# Substitutions in a minibinder against 2-phospho-L-lactate guanylyltransferase

The target was 2-phospho-L-lactate guanylyltransferase from Steroidobacteraceae, and the starting design was a 72-residue helical minibinder.

Target sequence: MATQAIVALKHPDRAKSRLSAQLTAQSRRELYFRMAGHVLKTLLRTESIATVAVATASDEVARFASELGAAAIDLYVDLGTRAAYQQAIAIHRPGGALLLINGDLPFLQPEDVELLSRDRDDIVIAPDRHGRGTNALWCRTPGMIEPLFGEDSFKRHCVAARATGITPRIVKTLGLGFDVDDPRDLELIGRSGVARPSLHS

Starting design: MEELDDEESSLFYDFVLWINSQNIKFSDKDEFESVLREFLKQAGYDPDDEELLELFYNEFKEYFFDQYLSNE

The two are predicted to dock like this:
């Protein structure tokens, strides 16, 4: 069964605001598009992914997605990630296996994405590296559970799945677990991106 | 004591990121522990914290082992 992927992307001027002490607005925009582009390209080259769409209220982001070969789902308003996925599902009305995956996963690889579905799975959840949020949610059928992205969403998605009688499969990989949202995440990316350690703090 | 807390989980991913950046693979548990002790020492943690070593090994074995297994 081929999977339909939706990536919710915030307005680029409001993205990564928690990094404002470390990065200029222009640098935050550049990081945003670099990561989003990486995730979209990764999904587009992943065999199990039949379609890739971006849920956004930004014309700029919609054009960016289209230039990469992804579809755009135009949202009326940006009310955060949970609302974006809910609106996108209501507008797009996907018919088949559905992947909701975040756009800030700089280490995502096609092999990570292939782990998110198997013939026997109904619900698959990839938590963030803290075990608190959700970086990817795969459902065999759209609407099996309500998308509950946001604070403590990993536990909420697990509870929601079990309420339907389904034990969700949990997938952890570097690519699925490592998102960039705050200053500590930026520090960890800096350490991994250097061929040798910095000689100064 | 089957699950990492927030701080332990973050440190664990620091370790995974580090071994990935170094292209480190493992052939067995002893090699894993040797590499992990070195990471902990460099990160300023007790390399002989046996409870932490076991927690990290169990997490690694459950989710990451096949990705970093080597026979080379």
């Amino acid at each position: 069964m081929a999977t339909q992927a939706i990536v919710a992307l915030k307005h680029p001027d409001r993205a990564k605001s928690r990094l404002s002490a470390q990065l200029t607005a222009q640098s935050r925009r550049e990081l945003y598009f670099r990561m989003a582009g990486h995730v979209l390209k990764t999904l587009l080259r992943t065999e199990s992914i039949a379609t890739v769409a971006v849920a956004t209220a930004s014309d700029e982001v919609a054009r960016f997605a289209s230039e990469l070969g992804a579809a755009a789902i135009d949202l009326y308003v940006d009310l955060g990630t949970r609302a974006a996925y809910q609106q996108a599902i209501a507008i797009h009305r996907p018919g088949g296996a559905l992947l909701l995956i975040n756009g800030d996963l700089p280490f995502l690889q096609p092999e990570d994405v292939e782990l998110l579905s198997r013939d026997r799975d109904d619900i698959v959840i990839a938590p963030d590296r803290h075990g608190r949020g959700t970086n990817a949610l795969w459902c065999r059928t759209p609407g099996m559970i309500e998308p509950l992205f946001g604070e403590d969403s990993f536990k909420r998605h697990c509870v929601a799945a079990r309420a339907t009688g389904i034990t969700p499969r949990i997938v952890k990989t570097l690519g699925l677990g490592f998102d960039v949202d705050d200053p500590r995440d930026l520090e960890l990316i800096g350490r991994s991106g250097v061929a040798r350690p910095s000689l100064h703090s | 004591m089957e699950e990492l807390d927030d701080e332990e989980s973050s440190l664990f991913y620091d370790f995974v990121l580090w071994i990935n950046s170094q292209n480190i693979k493992f052939s067995d548990k002893d090699e894993f522990e040797s590499v992990l002790r070195e990471f902990l020492k460099q990160a300023g943690y007790d390399p002989d914290d046996e409870e932490l070593l076991e927690l990290f090994y169990n997490e690694f074995k459950e989710y990451f082992f096949d990705q970093y297994l080597s026979n080379e």

All structures and binding effects were computed with a model, and none was measured. Below, residues numbered above 100 belong to the target and the rest to the binder.

Helix 1 of the binder ran from a target loop, where Asp6 paired with Arg132, to a largely hydrophobic patch, where Leu17 met Phe107, Leu174, Phe178, Leu188 and Ser192. Between them, Tyr13 rested on Arg129 and Gly177. On helix 3, Glu59, Tyr63 and Phe64 gathered around the target's Lys172.

## 1. Position 6

Serine in place of Asp6 was predicted to be advantageous. Aspartate's salt bridge to Arg132 gave way to hydrogen bonds with Arg132 and the His130 backbone. The binder shifted, bringing Ser9 against His130 and taking Val16 off Leu174. A compact, neutral residue may have settled more easily against this loop. The mutant became the running best.

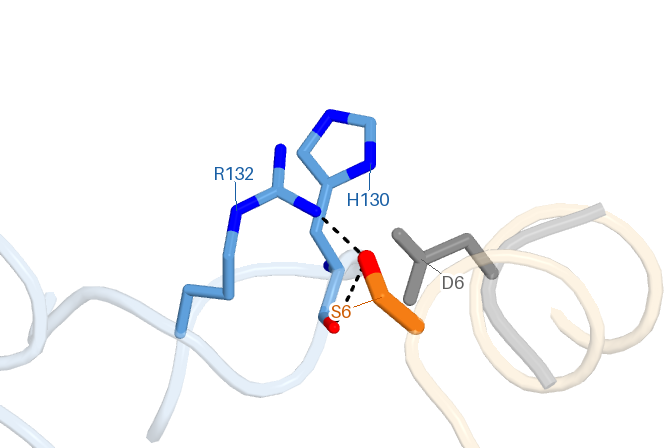
Serine in place of Asp6 beside His130 and Arg132, with the old side chain gray, the new one orange and target residues blue. In every panel, a dashed line is a polar contact in that particular model; the text follows the consensus of the predictions, so the two can differ.

## 2. Position 59

Glutamine in place of Glu59 brought a large predicted loss. Glutamate had formed a salt bridge with Lys172, and with its neutral counterpart the model could not place the binder reliably. Their similar shapes suggested that the charge mattered. Glu59 stayed.

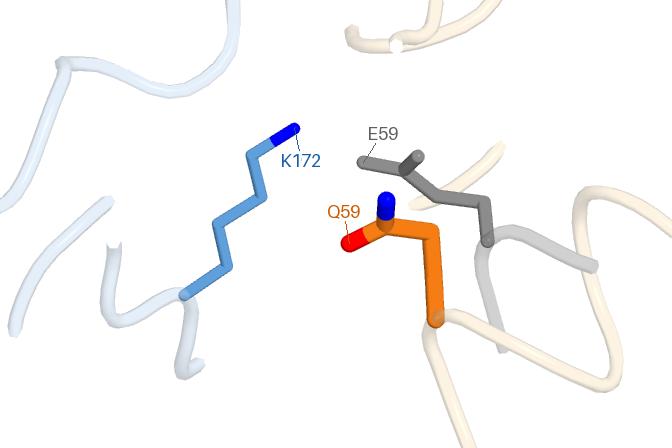
Glutamine in place of Glu59, with the target's Lys172.

## 3. Position 13

With tryptophan in place of Tyr13, predicted binding was sharply reduced. Tyrosine had lain against Arg129 and Gly177, whereas the mutant had no dependable binding mode. The larger ring may have fitted this site poorly, and tyrosine was kept.

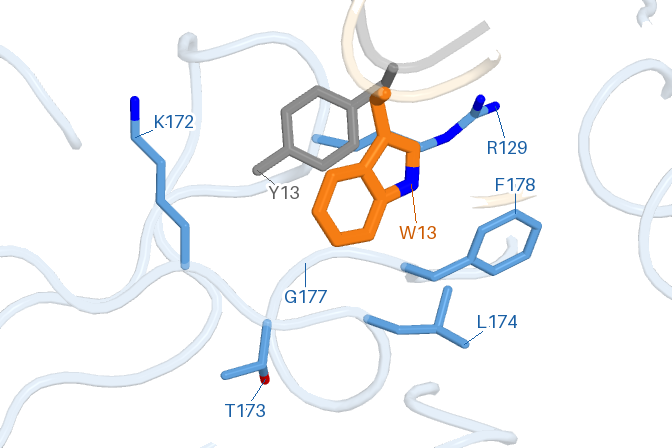
Tryptophan in place of Tyr13, with target residues including Arg129, Leu174 and Gly177.

## 4. Position 64

Glutamine in place of Phe64 scored far below the running best. The ring had covered Lys172 and Thr173, and without it the binder's placement became uncertain. A flexible amide was probably a poor replacement for a broad nonpolar face. The substitution was dropped.

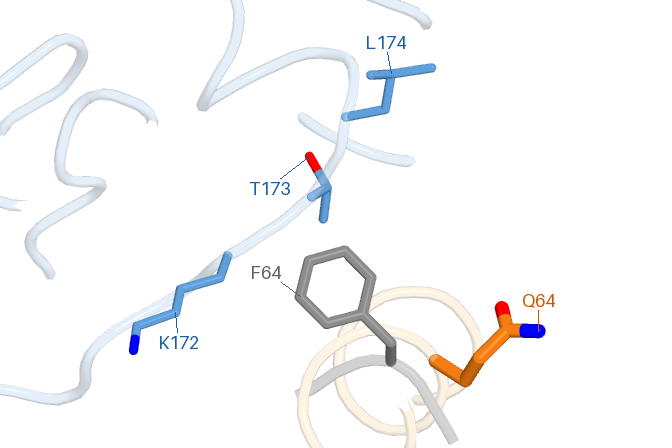
Glutamine in place of Phe64, with the target's Lys172, Thr173 and Leu174.

## 5. Position 21

Leucine in place of Ser21 was predicted to be helpful. Serine had made no lasting contact, but leucine reached Ser192, and a shift of the binder returned Val16 to Leu174. The longer side chain likely extended the hydrophobic face of helix 1. It was carried forward.

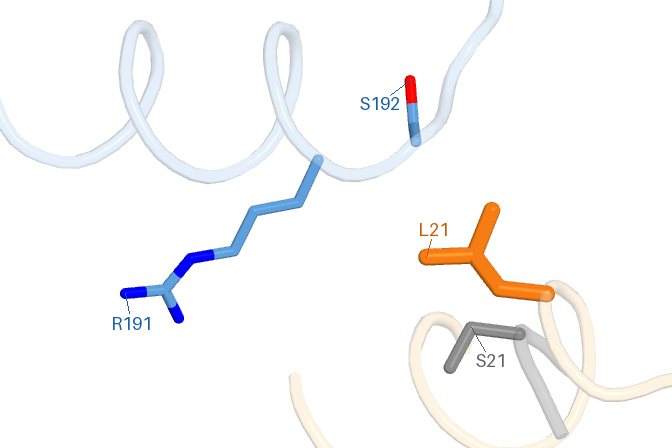
Leucine in place of Ser21, with the target's Arg191 and Ser192.

## 6. Positions 2, 14 and 57

This mutant combined arginine in place of Glu2, glutamate in place of Asp14 and tryptophan in place of Tyr57, for a predicted gain. Asp14 had only grazed the target, while the longer glutamate formed a salt bridge with Arg184 and leaned on Leu188. Positions 2 and 57 had no stable contact before or after. All three were kept, though their contributions could not be separated here.

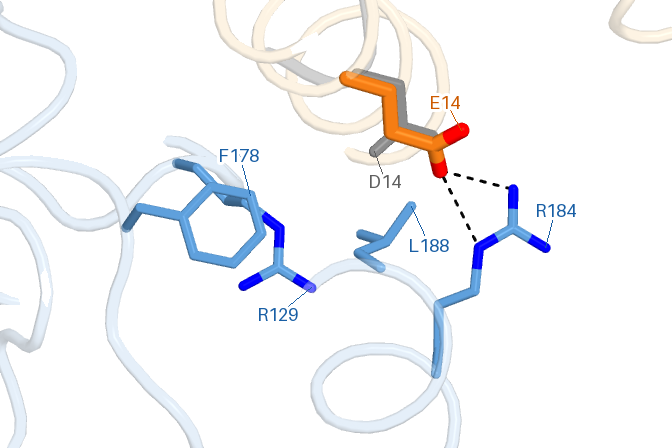
Glutamate in place of Asp14, with the target's Arg129, Phe178, Arg184 and Leu188.

## 7. Position 68

Leucine in place of Tyr68 was predicted to be harmful. Tyrosine had just brushed Leu174, and leucine made no persistent contact. So small a difference did not readily explain the loss. Tyr68 remained.

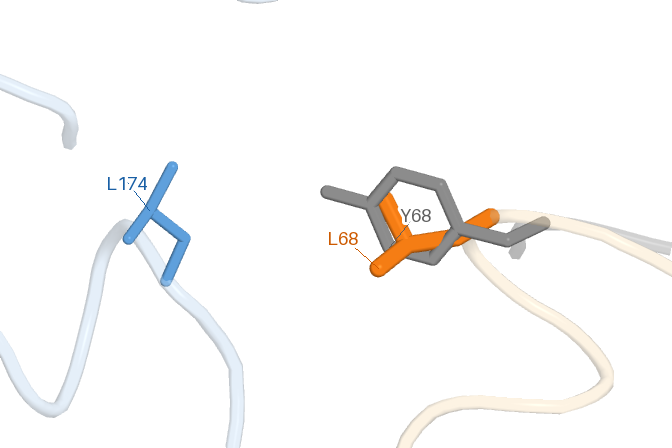
Leucine in place of Tyr68, with the target's Leu174.

## 8. Positions 22, 38 and 41

Arginine in place of Gln22, glutamine in place of Glu38 and isoleucine in place of Lys41 together left predicted binding essentially unchanged. None of these positions engaged the target in either form, although Leu17 lost touch with Leu188. The set was not adopted.

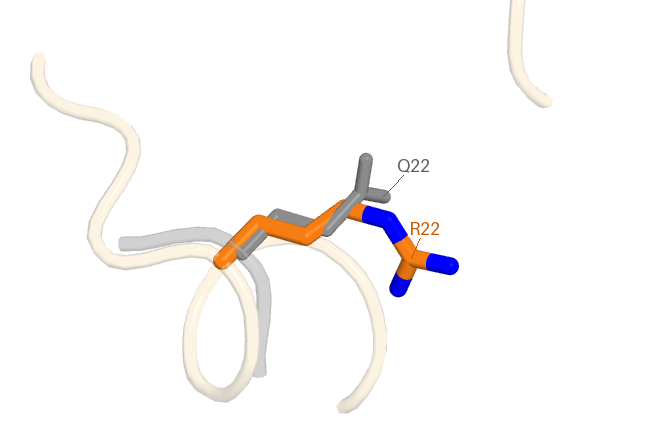
Arginine in place of Gln22, with no target residue near enough to draw.

## 9. Positions 20, 58 and 69

A mutant with histidine in place of Asn20, lysine in place of Asn58 and tyrosine in place of Leu69 scored above the running best. Histidine lay on Leu174 as asparagine had, and the other two positions still lacked stable contacts. The contacts offered no clear explanation, and all three substitutions went forward together.

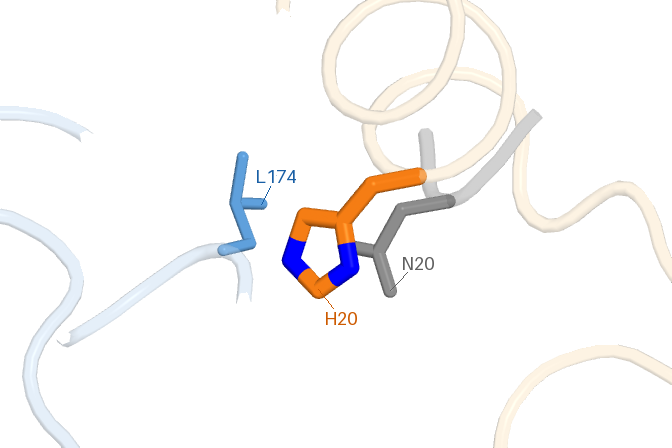
Histidine in place of Asn20, with the target's Leu174.

## 10. Positions 14, 17 and 63

Histidine in place of Glu14, valine in place of Leu17 and threonine in place of Tyr63 were jointly predicted to be very damaging. His14 kept Leu188, added Phe178 and Arg184, and hydrogen-bonded to Asp185. Val17 and Thr63 retained their predecessors' partners. The binder shifted, with Phe64 leaving Lys172 and meeting Leu174. The smaller residues may have packed less fully, but no single substitution could be blamed. The mutant was set aside.

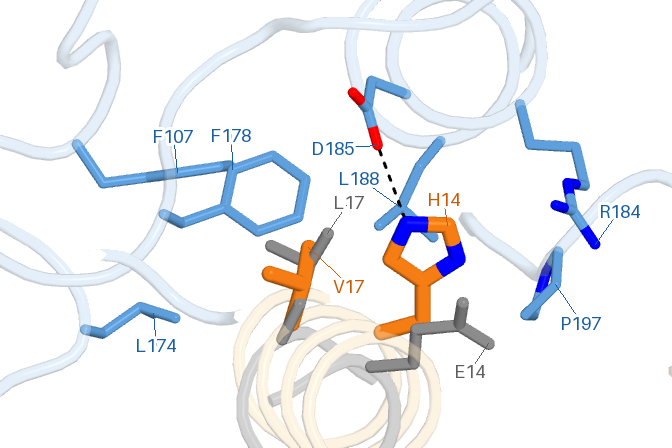
Valine in place of Leu17 and histidine in place of Glu14, with target residues including Phe107, Phe178, Asp185 and Leu188.

## 11. Position 64

Predicted binding was improved by tryptophan in place of Phe64. It covered the same Lys172 and Thr173, while Tyr63 gained contact with Ile170 and Gln67 hydrogen-bonded to the Lys172 backbone. Given the loss with glutamine, a broad aromatic surface seemed to help seat helix 3. This became the running best.

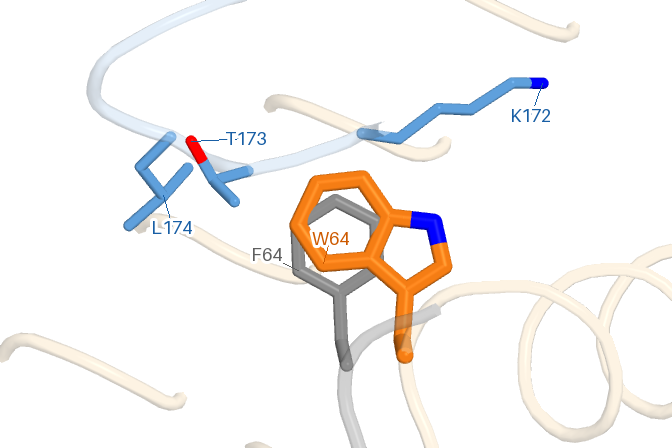
Tryptophan in place of Phe64, with the target's Lys172, Thr173 and Leu174.

## 12. Position 22

Arginine in place of Gln22, this time alone, was predicted to be harmless. Neither side chain held on to the target, and a hydrogen bond appearing between Ser6 and Arg132 brought no evident benefit. Gln22 was retained.

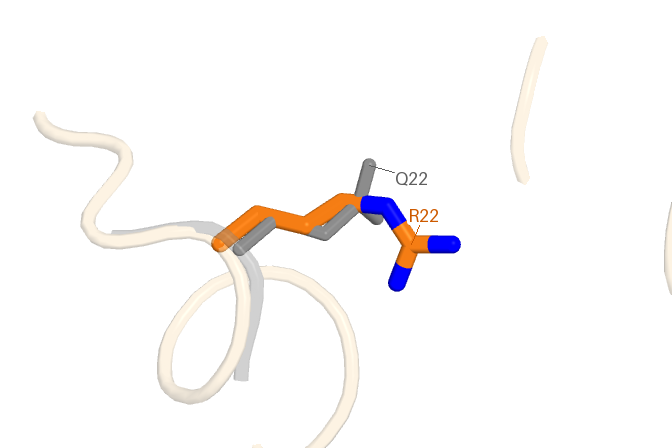
Arginine in place of Gln22, without any target residue in drawing range.

## 13. Positions 6, 13 and 17

Glycine in place of Ser6, tryptophan in place of Tyr13 and isoleucine in place of Leu17 gave a large predicted loss. Gly6 let go of His130 and Arg132. Ile17 merely skimmed Leu174 and Leu188, losing both phenylalanines. Trp13 gave up Phe178 but reached Thr173, Leu174 and the Arg129 backbone. Ser10 lost its hydrogen bonds to Arg129, and Val16 left Leu174. Tryptophan had already been damaging alone, so the cost of the other two remained uncertain. None was kept.

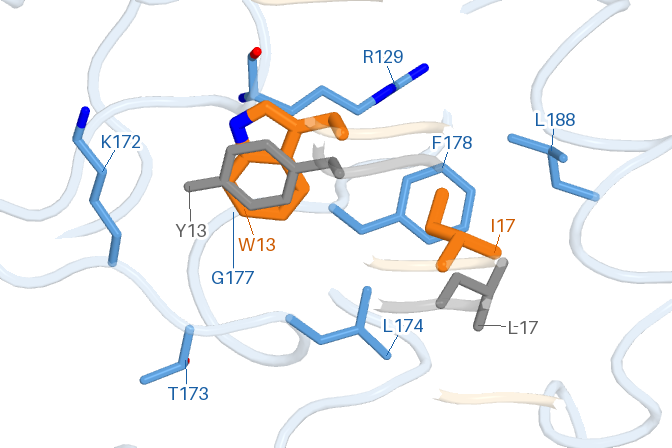
Tryptophan in place of Tyr13 and isoleucine in place of Leu17, with target residues including Arg129, Leu174, Phe178 and Leu188.

## 14. Position 6

Proline in place of Ser6 was predicted to be tolerated, with no real gain. It lacked serine's hydrogen bond to the His130 backbone but still rested on His130 and Arg132, and Ser10 now touched His130. Close packing thus appeared sufficient here. Serine stayed.

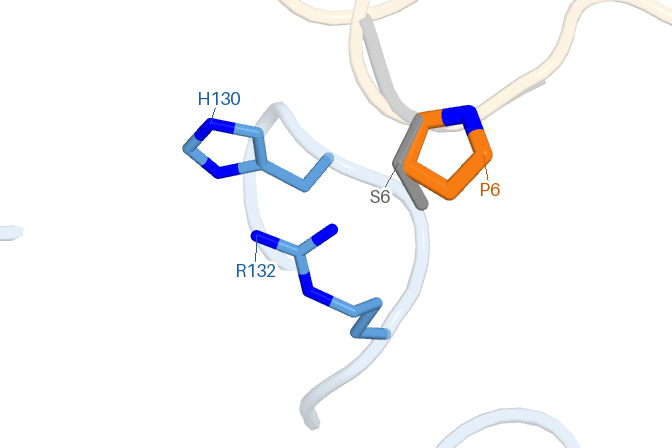
Proline in place of Ser6, with the target's His130 and Arg132.

## 15. Position 59

Methionine in place of Glu59 scored below the running best. It still lay along Lys172 but could not form the salt bridge, and Gln67 lost its backbone hydrogen bond. New contacts of Ser10 with His130 and Trp64 with Leu174 did not compensate. As with glutamine, the missing charge was the likely cause, and glutamate was kept.

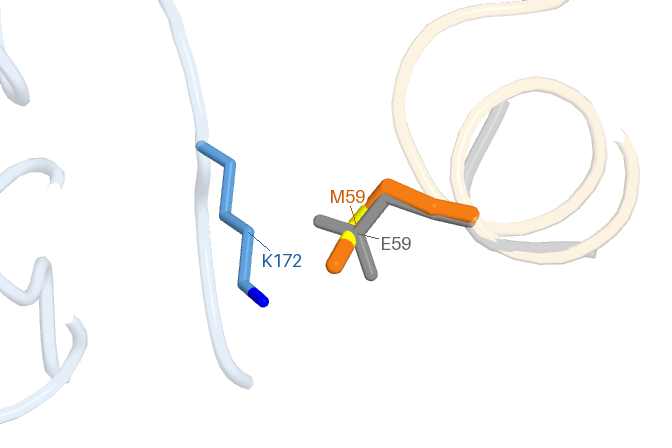
Methionine in place of Glu59, with the target's Lys172.

## 16. Position 14

Restoring aspartate in place of Glu14 left predicted binding about the same. The Arg184 salt bridge and Leu188 contact vanished, leaving a faint touch on Phe178. Leu21 left Ser192, while Ser10 switched a hydrogen bond from Arg129 to His130 and Ser6 gained one to Arg132. The salt bridge therefore seemed dispensable and a doubtful explanation for mutant 6. Glu14 remained.

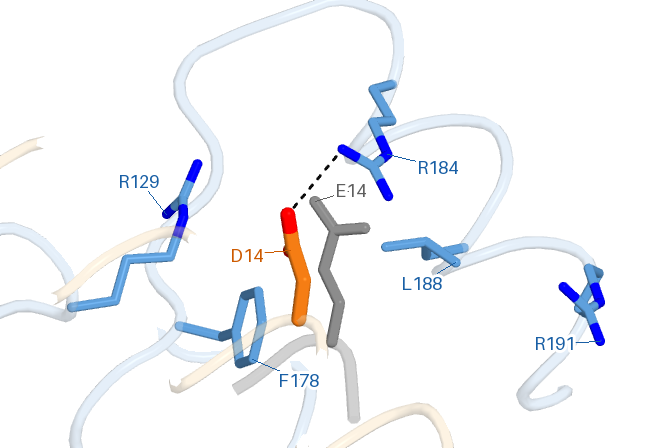
Aspartate in place of Glu14, with target residues including Phe178, Arg184 and Leu188.

## The final design and what the target favors

Mutant 11 was the overall best, with a confidently modelled interface and predicted binding far above the start. It carried Arg2, Ser6, Glu14, His20, Leu21, Trp57, Lys58, Trp64 and Tyr69.

Final design: MRELDSEESSLFYEFVLWIHLQNIKFSDKDEFESVLREFLKQAGYDPDDEELLELFWKEFKEYWFDQYYSNE

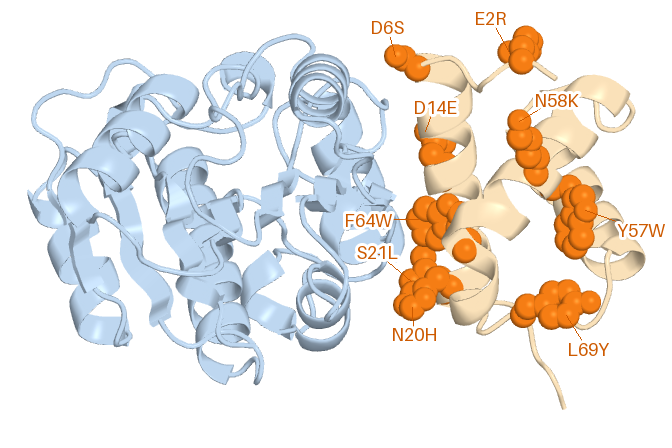
The final complex, with the target pale blue, the binder pale orange and side chains that differ from the start as orange spheres.

On helix 1, the predictions favored serine or proline at position 6 against the His130 loop, tyrosine at 13 over Arg129 and Gly177, and leucine at 21 beside Arg191 and Ser192. Leu17 sat in the hydrophobic patch, and both mutants replacing it fared badly, though each carried other substitutions. Position 14 accepted either acidic residue.

On helix 3, they favored surrounding the target's Lys172 with a negative charge at 59 and a large aromatic at 64, preferably tryptophan, supported by Tyr63 and Gln67. They argued against neutralizing Glu59, enlarging Tyr13 to tryptophan, putting a polar amide at 64 or replacing Tyr68 with leucine.